# Paired replacements in a nanobody against a DUF4176 protein

The target was a DUF4176 domain-containing protein from Weissella minor. Its binding site combined a long loop, hydrophobic at one end and polar and acidic at the other, with neighbouring strands and a helix bearing aromatic side chains.

Target sequence: MELASFNEMKGTIMELEYLPLGSVVKLKGGDAELMIIGRLPIMSNEEQSEALVYDYMACLDPVGVNVEEAYYFNQDDINEVVFEGYASKQEVEFQNKLAQWLVENDGKFQKGRVD

Starting nanobody: QVQLVESGGGLVQPGGSLRLSCAASGSTYRLLNVGWYRQAPGKQRELVAHIALLGSTNYADSVKGRFTISRDNAKNTVYLQMNSLKPEDTAVYYCNEDPSGYDGFILVIRKKYGSWGQGTQVTVSS

In silico complex, binder last:
């Protein structure tokens, strides 16, 4: 991929790093359909000394949000994109901010894992 | 389950200083969005100072300019530096993490239930 071509495509809907909110996916090793309701969630737990980051926070489709039983996973955990959600101009701007934040905070957070 | 432990309280004269510490007990748990609260006898618990994971701070009007909240990520500890202490600052001080929410556009998730610790007593008298 040429550097100029990559830069020219930056900021378009087709260049989004993350799936939009409302996207529905299936994970490797499971059949549940999960609706994406957040991107780049940061959290901590008792097993790790550093804060964790995941690519996605999701809920069970069609049940909806359960704050205590939300699903957290990464792009590599996705087996299938069942539905790709709506991506407005504001979504493009939001994801550009997330991408910039990741560059600025590289190494500060450990990527979480899905078993 | 994660338990936060407050320390650093004590008896001090008016105008004195104390530094309180907030850490997870026996754990490598990384503190996220943290508030310091206080409860004086006969009063409700009130927020005194807050520090977000990403560094922004906020203070109650009654302590602005006298108290400073800070974070040391290497020690996984949040501090409350209290200067120019007054008798009305006498209270038990507690720390606790915020419920899940946004720090700006960054989503911060607290997966553990927030429970209050025993707190640390601060007494300001001559």
């Amino acid at each position: 991929m040429e550097l100029a071509s990559f830069n020219e495509m930056k900021g378009t809907i087709m260049e989004l790093e993350y799936l939009p909110l409302g996207s529905v996916v299936k994970l490797k090793g499971g059949d549940a359909e999960l609706m994406i309701i957040g991107r780049l969630p940061i959290m901590s737990n008792e097993e790790q000394s550093e804060a964790l980051v995941y690519d996605y926070m999701a809920c069970l489709d069609p049940v909806g949000v359960n704050v205590e039983e939300a699903y957290y996973f990464n792009q590599d955990d996705i087996n299938e994109v069942v539905f790709e959600g709506y991506a407005s101009k504001q979504e493009v701007e939001f994801q550009n901010k997330l991408a910039q934040w990741l560059v600025e905070n590289d190494g500060k957070f450990q990527k979480g894992r899905v078993d | 389950q994660v338990q936060l432990v407050e320390s650093g309280g004590g008896l001090v004269q008016p105008g004195g200083s104390l530094r309180l510490s907030c850490a997870a007990s026996g754990s490598t748990y990384r503190l996220l969005n943290v508030g310091w609260y206080r409860q004086a006898p006969g009063k409700q618990r009130e927020l005194v100072a807050h520090i977000a994971l990403l560094g922004s701070t906020n203070y109650a009007d009654s302590v602005k300019g006298r108290f400073t909240i800070s974070r040391d990520n290497a020690k996984n500890t949040v501090y409350l530096q209290m200067n120019s202490l007054k008798p009305e600052d006498t209270a038990v001080y507690y720390c606790n993490e915020d419920p899940s929410g946004y720090d700006g556009f960054i989503l911060v998730i607290r997966k553990k239930y927030g429970s209050w610790g025993q707190g640390t007593q601060v007494t300001v008298s001559s």

Residues are numbered sequentially along each chain, without an antibody numbering scheme. All structures and binding effects described here were computed, not measured.

In the starting model, the binder's CDR3 placed F105 and I106 against the target helix around W101, while its L107 and I109 formed backbone hydrogen bonds with target I42. The CDR2 leucines, L53 and L54, lay against target F109, and CDR1 met the target loop from M43 to E50. Each variant was built from the best design so far, the incumbent, and compared with it.

## S100V + Y113P

The S100V + Y113P variant showed improved predicted binding. In CDR3, S100 had made no steady contact, whereas valine packed against target V67, a natural hydrophobic pairing. Binder position 113 only grazed target E68 as either tyrosine or proline. Target S44 lost contacts with CDR1 but gained hydrogen bonds with binder I109, R110 and K111. Both the packing and the extended bonding may have helped, although the replacements were not tested separately. This variant became the incumbent.

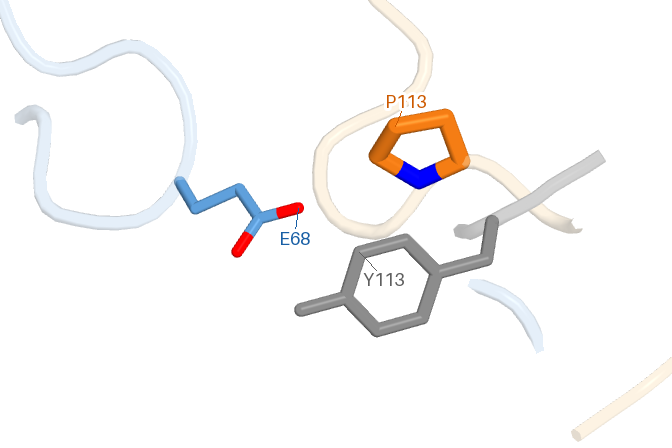
Y113P beside target E68, with the old side chain in gray, the new one in orange and target residues in blue. Each close-up shows one of several predicted models, with close polar atoms joined by dashes; the description keeps to bonds found in a majority of the models.

## R30Q + L54N

Introduced into the incumbent, R30Q + L54N impaired predicted binding. In CDR1, glutamine hydrogen-bonded to the backbone of target A51, which R30 had only brushed. In CDR2, however, asparagine lost the packing of L54 against target W101 and F109. A polar amide is a poor substitute for leucine against aromatic rings, and this probably outweighed the new bond. The incumbent was retained.

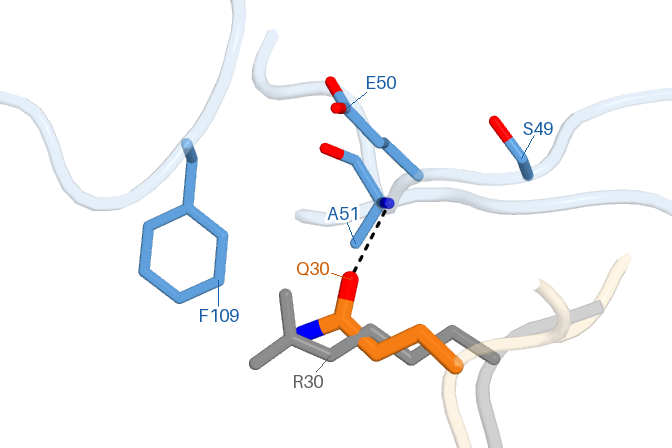
R30Q with target S49, E50, A51 and F109.

## L54G + V100D

L54G + V100D was predicted to destabilize the complex greatly. No reliable pose emerged, so only the former contacts offered clues. Glycine removed the side chain that had met target W101 and F109, and aspartate put a charge where valine had met target V67. Either could have been costly, and neither was kept.

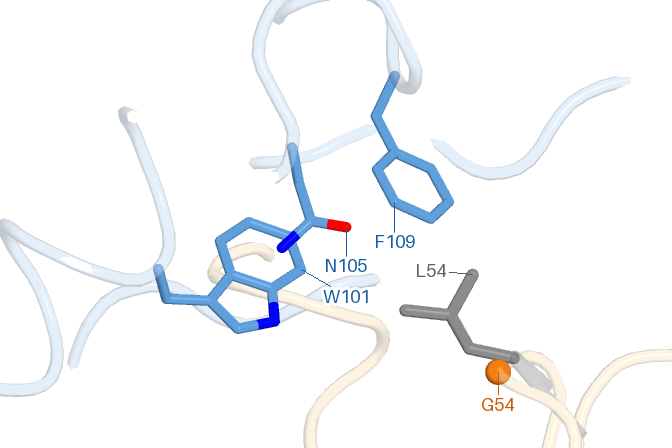
L54G, with the variant laid onto the earlier design's pose, beside target W101, N105 and F109.

## T28K + D98E

T28K + D98E yielded a binder expected to grip the target more firmly than the incumbent. In CDR1, the longer lysine packed against target S49, which threonine had scarcely reached, and neighbouring Y29 gained packing on target E46. A positive charge may also have suited this acidic loop, though no new salt bridge appeared. CDR3 position 98 made no steady target contact before or after, leaving its contribution unclear. Both replacements were carried forward.

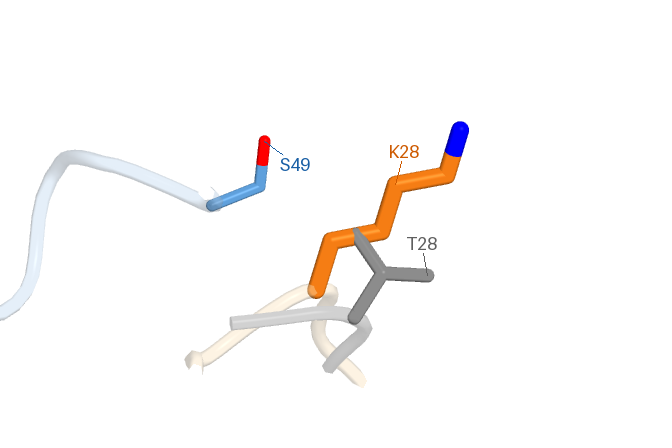
T28K beside target S49.

## I106M + V108L

Between the incumbent and the I106M + V108L variant, neither was clearly the better predicted binder. In CDR3, methionine kept the contact of I106 with target W101 but exchanged target I42 for L40 and L98. Leucine at 108 packed on target I42, which valine had only grazed, and binder R30 gained a salt bridge with target E50. The hydrophobic packing seemed to have been redistributed without net benefit, and the incumbent stayed.

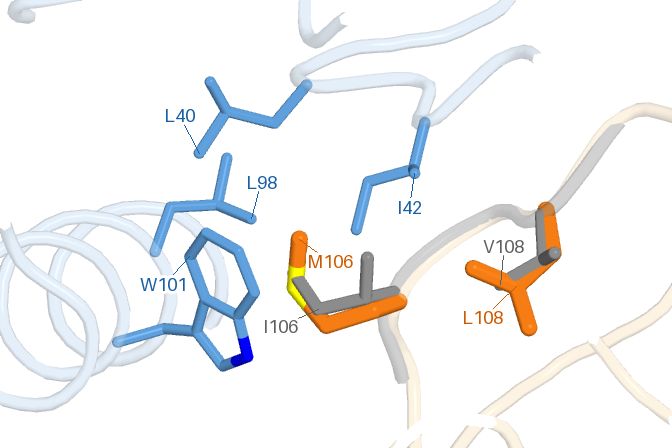
I106M + V108L with target L40, I42, L98 and W101.

## L107I + I109V

The L107I + I109V variant showed essentially unchanged predicted binding. Binder position 107 lost its packing on target G38 and P41, and the shorter valine at 109 kept target M43 but lost M57 and Y72. The backbone hydrogen bonds to target I42 and S44 survived. This suggested that the CDR3 segment could spare some packing while it remained aliphatic and paired with the target backbone. The variant was not adopted.

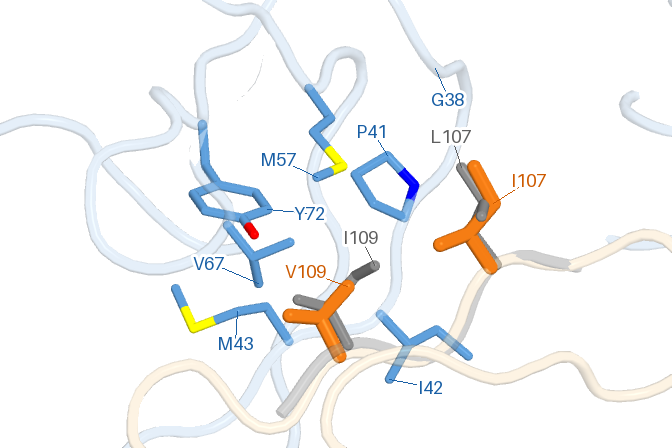
L107I + I109V with target residues including P41, I42, M43, M57 and Y72.

## R30D + I109L

Swapped into the incumbent, R30D + I109L weakened modelled binding. Aspartate at binder position 30 formed hydrogen bonds with the backbone of target S49 and A51, where arginine had made only light contact, but it also lay against the like-charged target E50. Leucine at 109 kept the backbone bonds and lost target M57. Since that loss had been tolerated in the I109V variant, charge repulsion was a plausible cause. The pair was discarded.

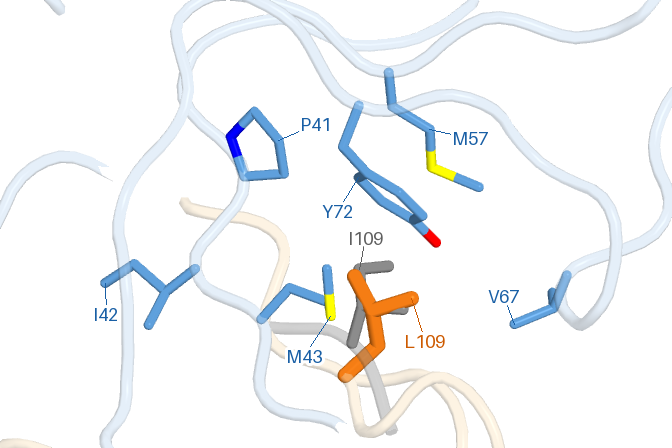
I109L with target P41, I42, M43, M57, V67 and Y72.

## K28H + R110G

K28H + R110G was computed to stabilize the complex. Histidine packed on target E46, whereas lysine had lain against S49. Binder Y29 shifted from target E46 to S44 and N45, and the backbone of binder R30 regained its hydrogen bond to S44. In CDR3, glycine gave up the bond from R110 to the backbone of target S44. Removing the arginine may have let CDR1 settle against the loop, or histidine may have drawn it there. This variant became the incumbent.

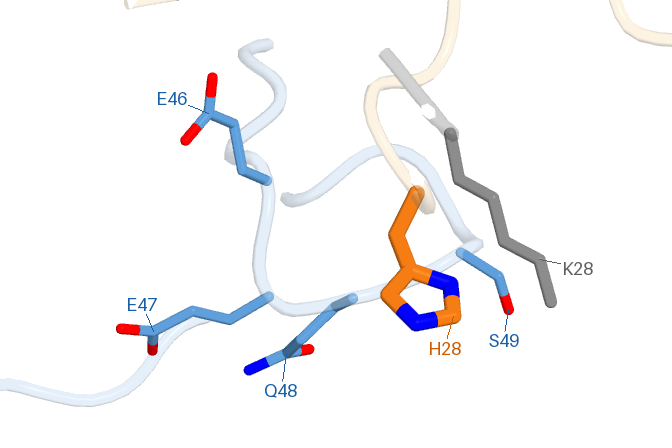
K28H with target E46, E47, Q48 and S49.

## Y29F + L107Q

Y29F + L107Q gave a binder predicted to hold the target far less firmly. Lacking the tyrosine hydroxyl, the ring at 29 moved from target S44 and N45 to Q48. Binder R30 lost its bond to target S44, and framework V2 lost its packing and hydrogen bond with target E46. Glutamine at 107 preserved the backbone bond to target I42 but no longer packed on P41. Either the CDR1 shift or a polar group on a hydrophobic surface could have been responsible. Neither replacement was kept.

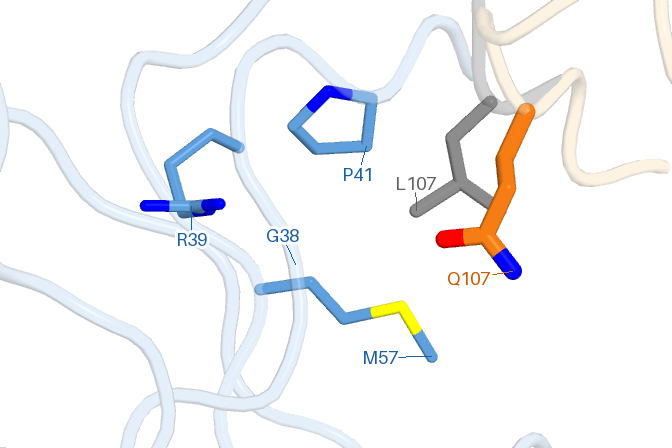
L107Q with target G38, R39, P41 and M57.

## F105E + L107I

Of the incumbent and the F105E + L107I variant, the better predicted binder was the incumbent, by a wide margin. Binder F105 had nestled among target F94, K97, L98 and W101. Glutamate formed a salt bridge with K97 but lost L98 and W101. Isoleucine at 107 preserved leucine's contacts and had been tolerated in an earlier pair, so F105E was the likelier cause. A salt bridge apparently could not replace aromatic packing on this helix.

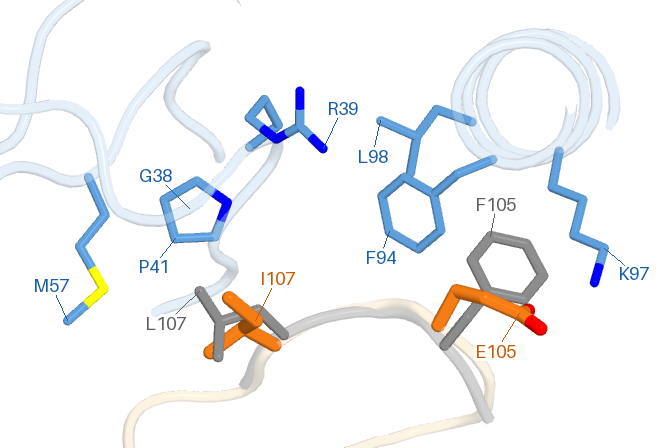
F105E + L107I with target residues including P41, M57, F94, K97 and L98.

## L32F + L107T

The L32F + L107T variant showed greatly reduced predicted binding and was set aside. It could not be placed confidently on the target. In the incumbent, CDR1 L32 packed on target M43 and S44, and CDR3 L107 on target P41. Phenylalanine may have crowded the loop, or threonine may have offered too little nonpolar surface.

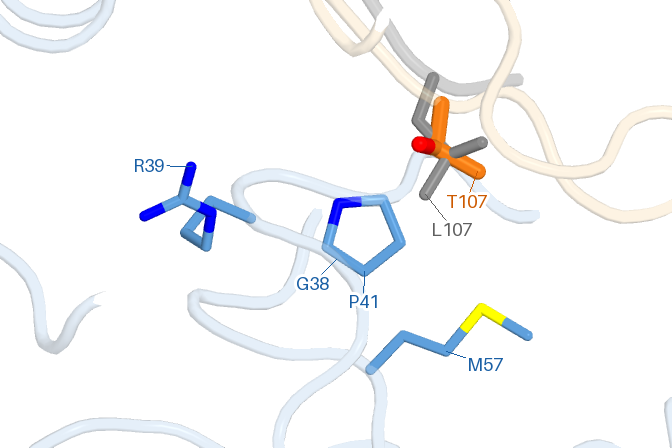
L107T with target G38, R39, P41 and M57.

## H28T + V100S

Placed in the incumbent, H28T + V100S severely impaired computed binding. Both replacements restored starting residues. Threonine exchanged packing on target E46 for a backbone hydrogen bond with S49, while binder V2 lost target E46 and binder Y29 lost target N45. Serine abandoned target V67, consistent with a useful hydrophobic contact at binder position 100, though CDR1 had changed too. The incumbent stood.

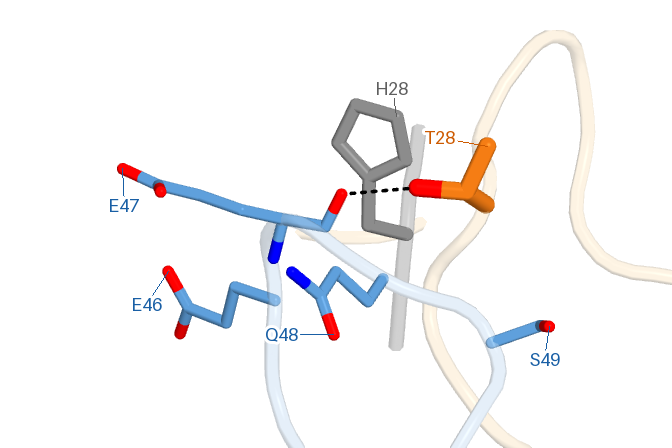
H28T with target E46, E47, Q48 and S49.

## L54Y + K112R

L54Y + K112R was predicted to destabilize the complex markedly, and no dependable pose was obtained. Binder L54 had packed on target W101, whereas K112 in CDR3 had no steady partner and its replacement conserved the charge. A poor fit of the bulkier tyrosine was therefore the simpler explanation, though unproven. The variant was dropped.

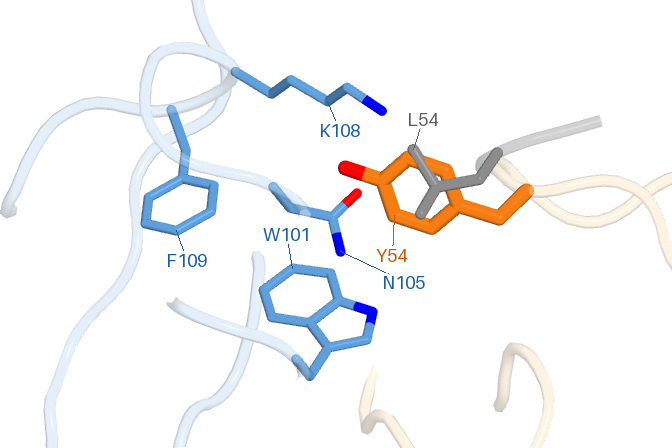
L54Y with target W101, N105, K108 and F109.

## H28N + Y29T

H28N + Y29T produced a binder expected to grip the target much less firmly. The CDR1 rings had covered target S44, N45 and E46, but the smaller polar residues merely brushed S49. Binder V2 and R30 also lost their hydrogen bonds to target E46 and S44, respectively. Broad side chains thus seemed to help seat CDR1 on the loop, and the incumbent was retained.

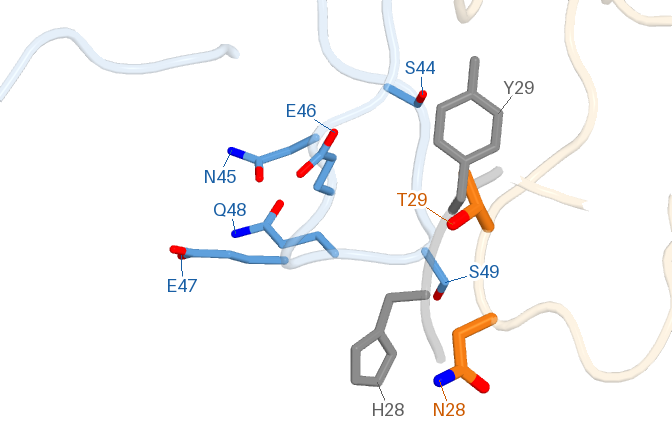
H28N + Y29T with the target loop from S44 to S49.

## H28T + Y29V

Between the incumbent and the H28T + Y29V variant, the predictions favored the incumbent. Threonine packed on target S49 instead of E46, and valine met target N45 and E46 but missed S44. Binder V2 and R30 again lost their bonds to target E46 and S44. The decline was smaller than with H28N + Y29T, perhaps because valine preserved some packing and binder K111 gained a salt bridge with target E46.

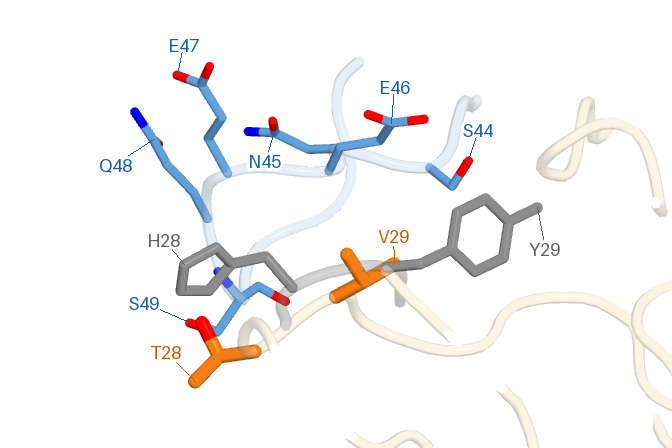
H28T + Y29V with target residues S44 through S49.

## H28T + L53I

The H28T + L53I variant showed about the same predicted binding as the incumbent. Threonine replaced histidine's packing on target E46 with a hydrogen bond to its backbone, and also packed on target S49. In CDR2, isoleucine kept target F109 but lost I42. Histidine was evidently dispensable here, which pointed to V100S and Y29V as the likelier liabilities in the earlier H28T pairs. The incumbent stayed.

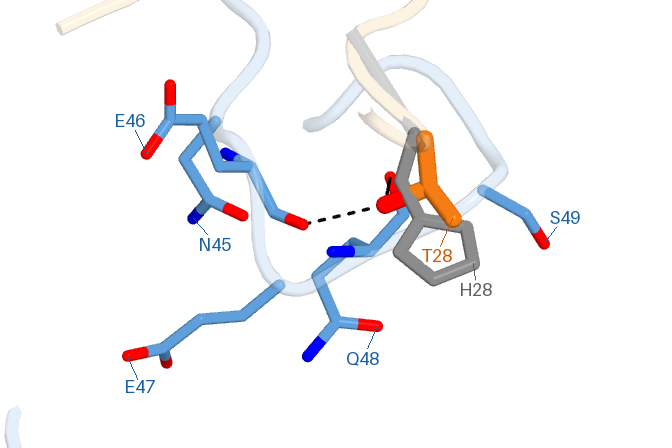
H28T with target N45, E46, E47, Q48 and S49.

## H28T + I106Y

Introduced into the incumbent, H28T + I106Y sharply reduced modelled binding and left the pose uncertain. Because H28T had just been tolerated, suspicion fell on binder position 106, where isoleucine had packed against target W101. Flexible methionine had been accommodated there, but a rigid tyrosine ring may not have fitted. The pair was not kept.

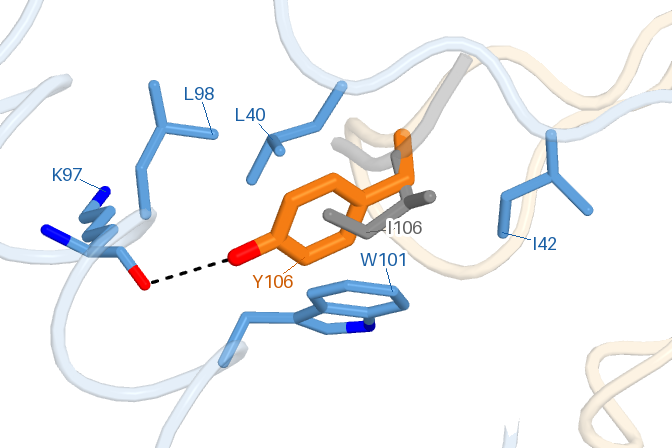
I106Y with target L40, I42, K97, L98 and W101.

## I106F + K112T

I106F + K112T was computed to destabilize the complex greatly, again without a reliable pose. Binder K112 had no steady contact to lose, although its charge may have mattered near an acidic target. Phenylalanine, like tyrosine, replaced the isoleucine that met target W101, so ring bulk was a likelier shared problem than the hydroxyl. The incumbent was retained.

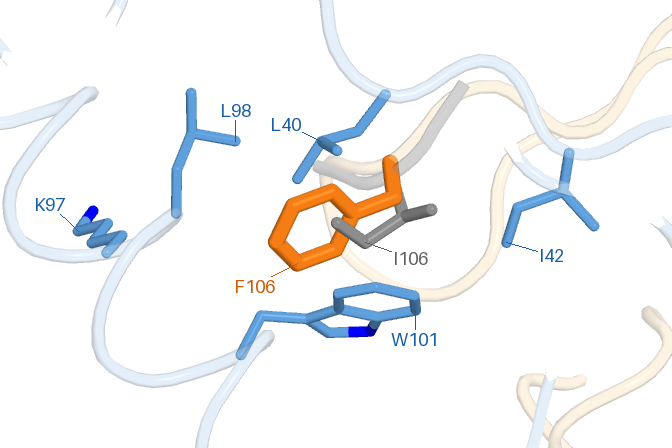
I106F with target L40, I42, K97, L98 and W101.

## The resulting design

The best design overall was the incumbent established by K28H + R110G. Relative to the start it carried T28H + D98E + S100V + R110G + Y113P. Its predicted binding was far better, and its interface was modelled with confidence.

Final sequence: QVQLVESGGGLVQPGGSLRLSCAASGSHYRLLNVGWYRQAPGKQRELVAHIALLGSTNYADSVKGRFTISRDNAKNTVYLQMNSLKPEDTAVYYCNEEPVGYDGFILVIGKKPGSWGQGTQVTVSS

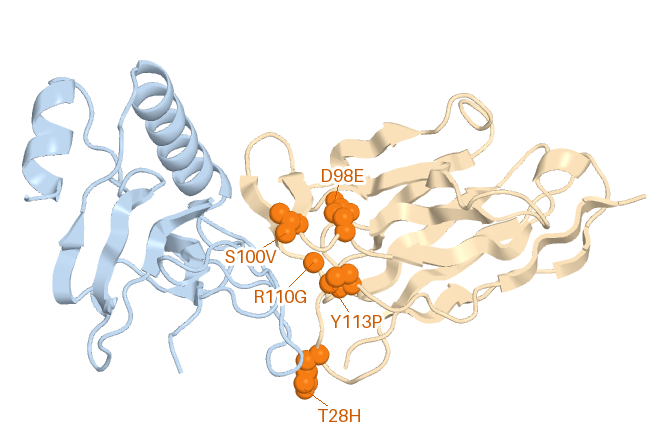
The whole final complex, with the target in pale blue, the binder in pale orange and side chains that differ from the start as orange spheres.

## What the target wants from a binder

The predictions favored a CDR3 that paired its backbone with the target loop at I42 and surrounded that pairing with hydrophobic side chains. In the binder, this meant aromatic F105 against the helix, a nonaromatic hydrophobic residue at 106 beside target W101, aliphatic residues at 107 and 109, and valine at 100 against target V67. In CDR2 they favored leucine at 54 and accepted leucine or isoleucine at 53.

In CDR1, the preferred arrangement had Y29 on target S44 and N45, L32 on target M43, and the backbone of R30 bonded to target S44. Framework V2 and H28 met target E46, although threonine could also serve at 28. Binder E98, G110 and P113 arrived in favorable pairs but carried little of the interface themselves.

The predictions disfavored variants with acidic residues at binder positions 30, 100 or 105, polar residues at 54, 100 or 107, glycine at 54, aromatic rings at 32, 54 or 106, or any of the replacements tried for Y29. Since every variant changed two residues, these assignments remained inferences. Across the series, an added hydrogen bond or salt bridge did not rescue predicted binding when a hydrophobic anchor was lost.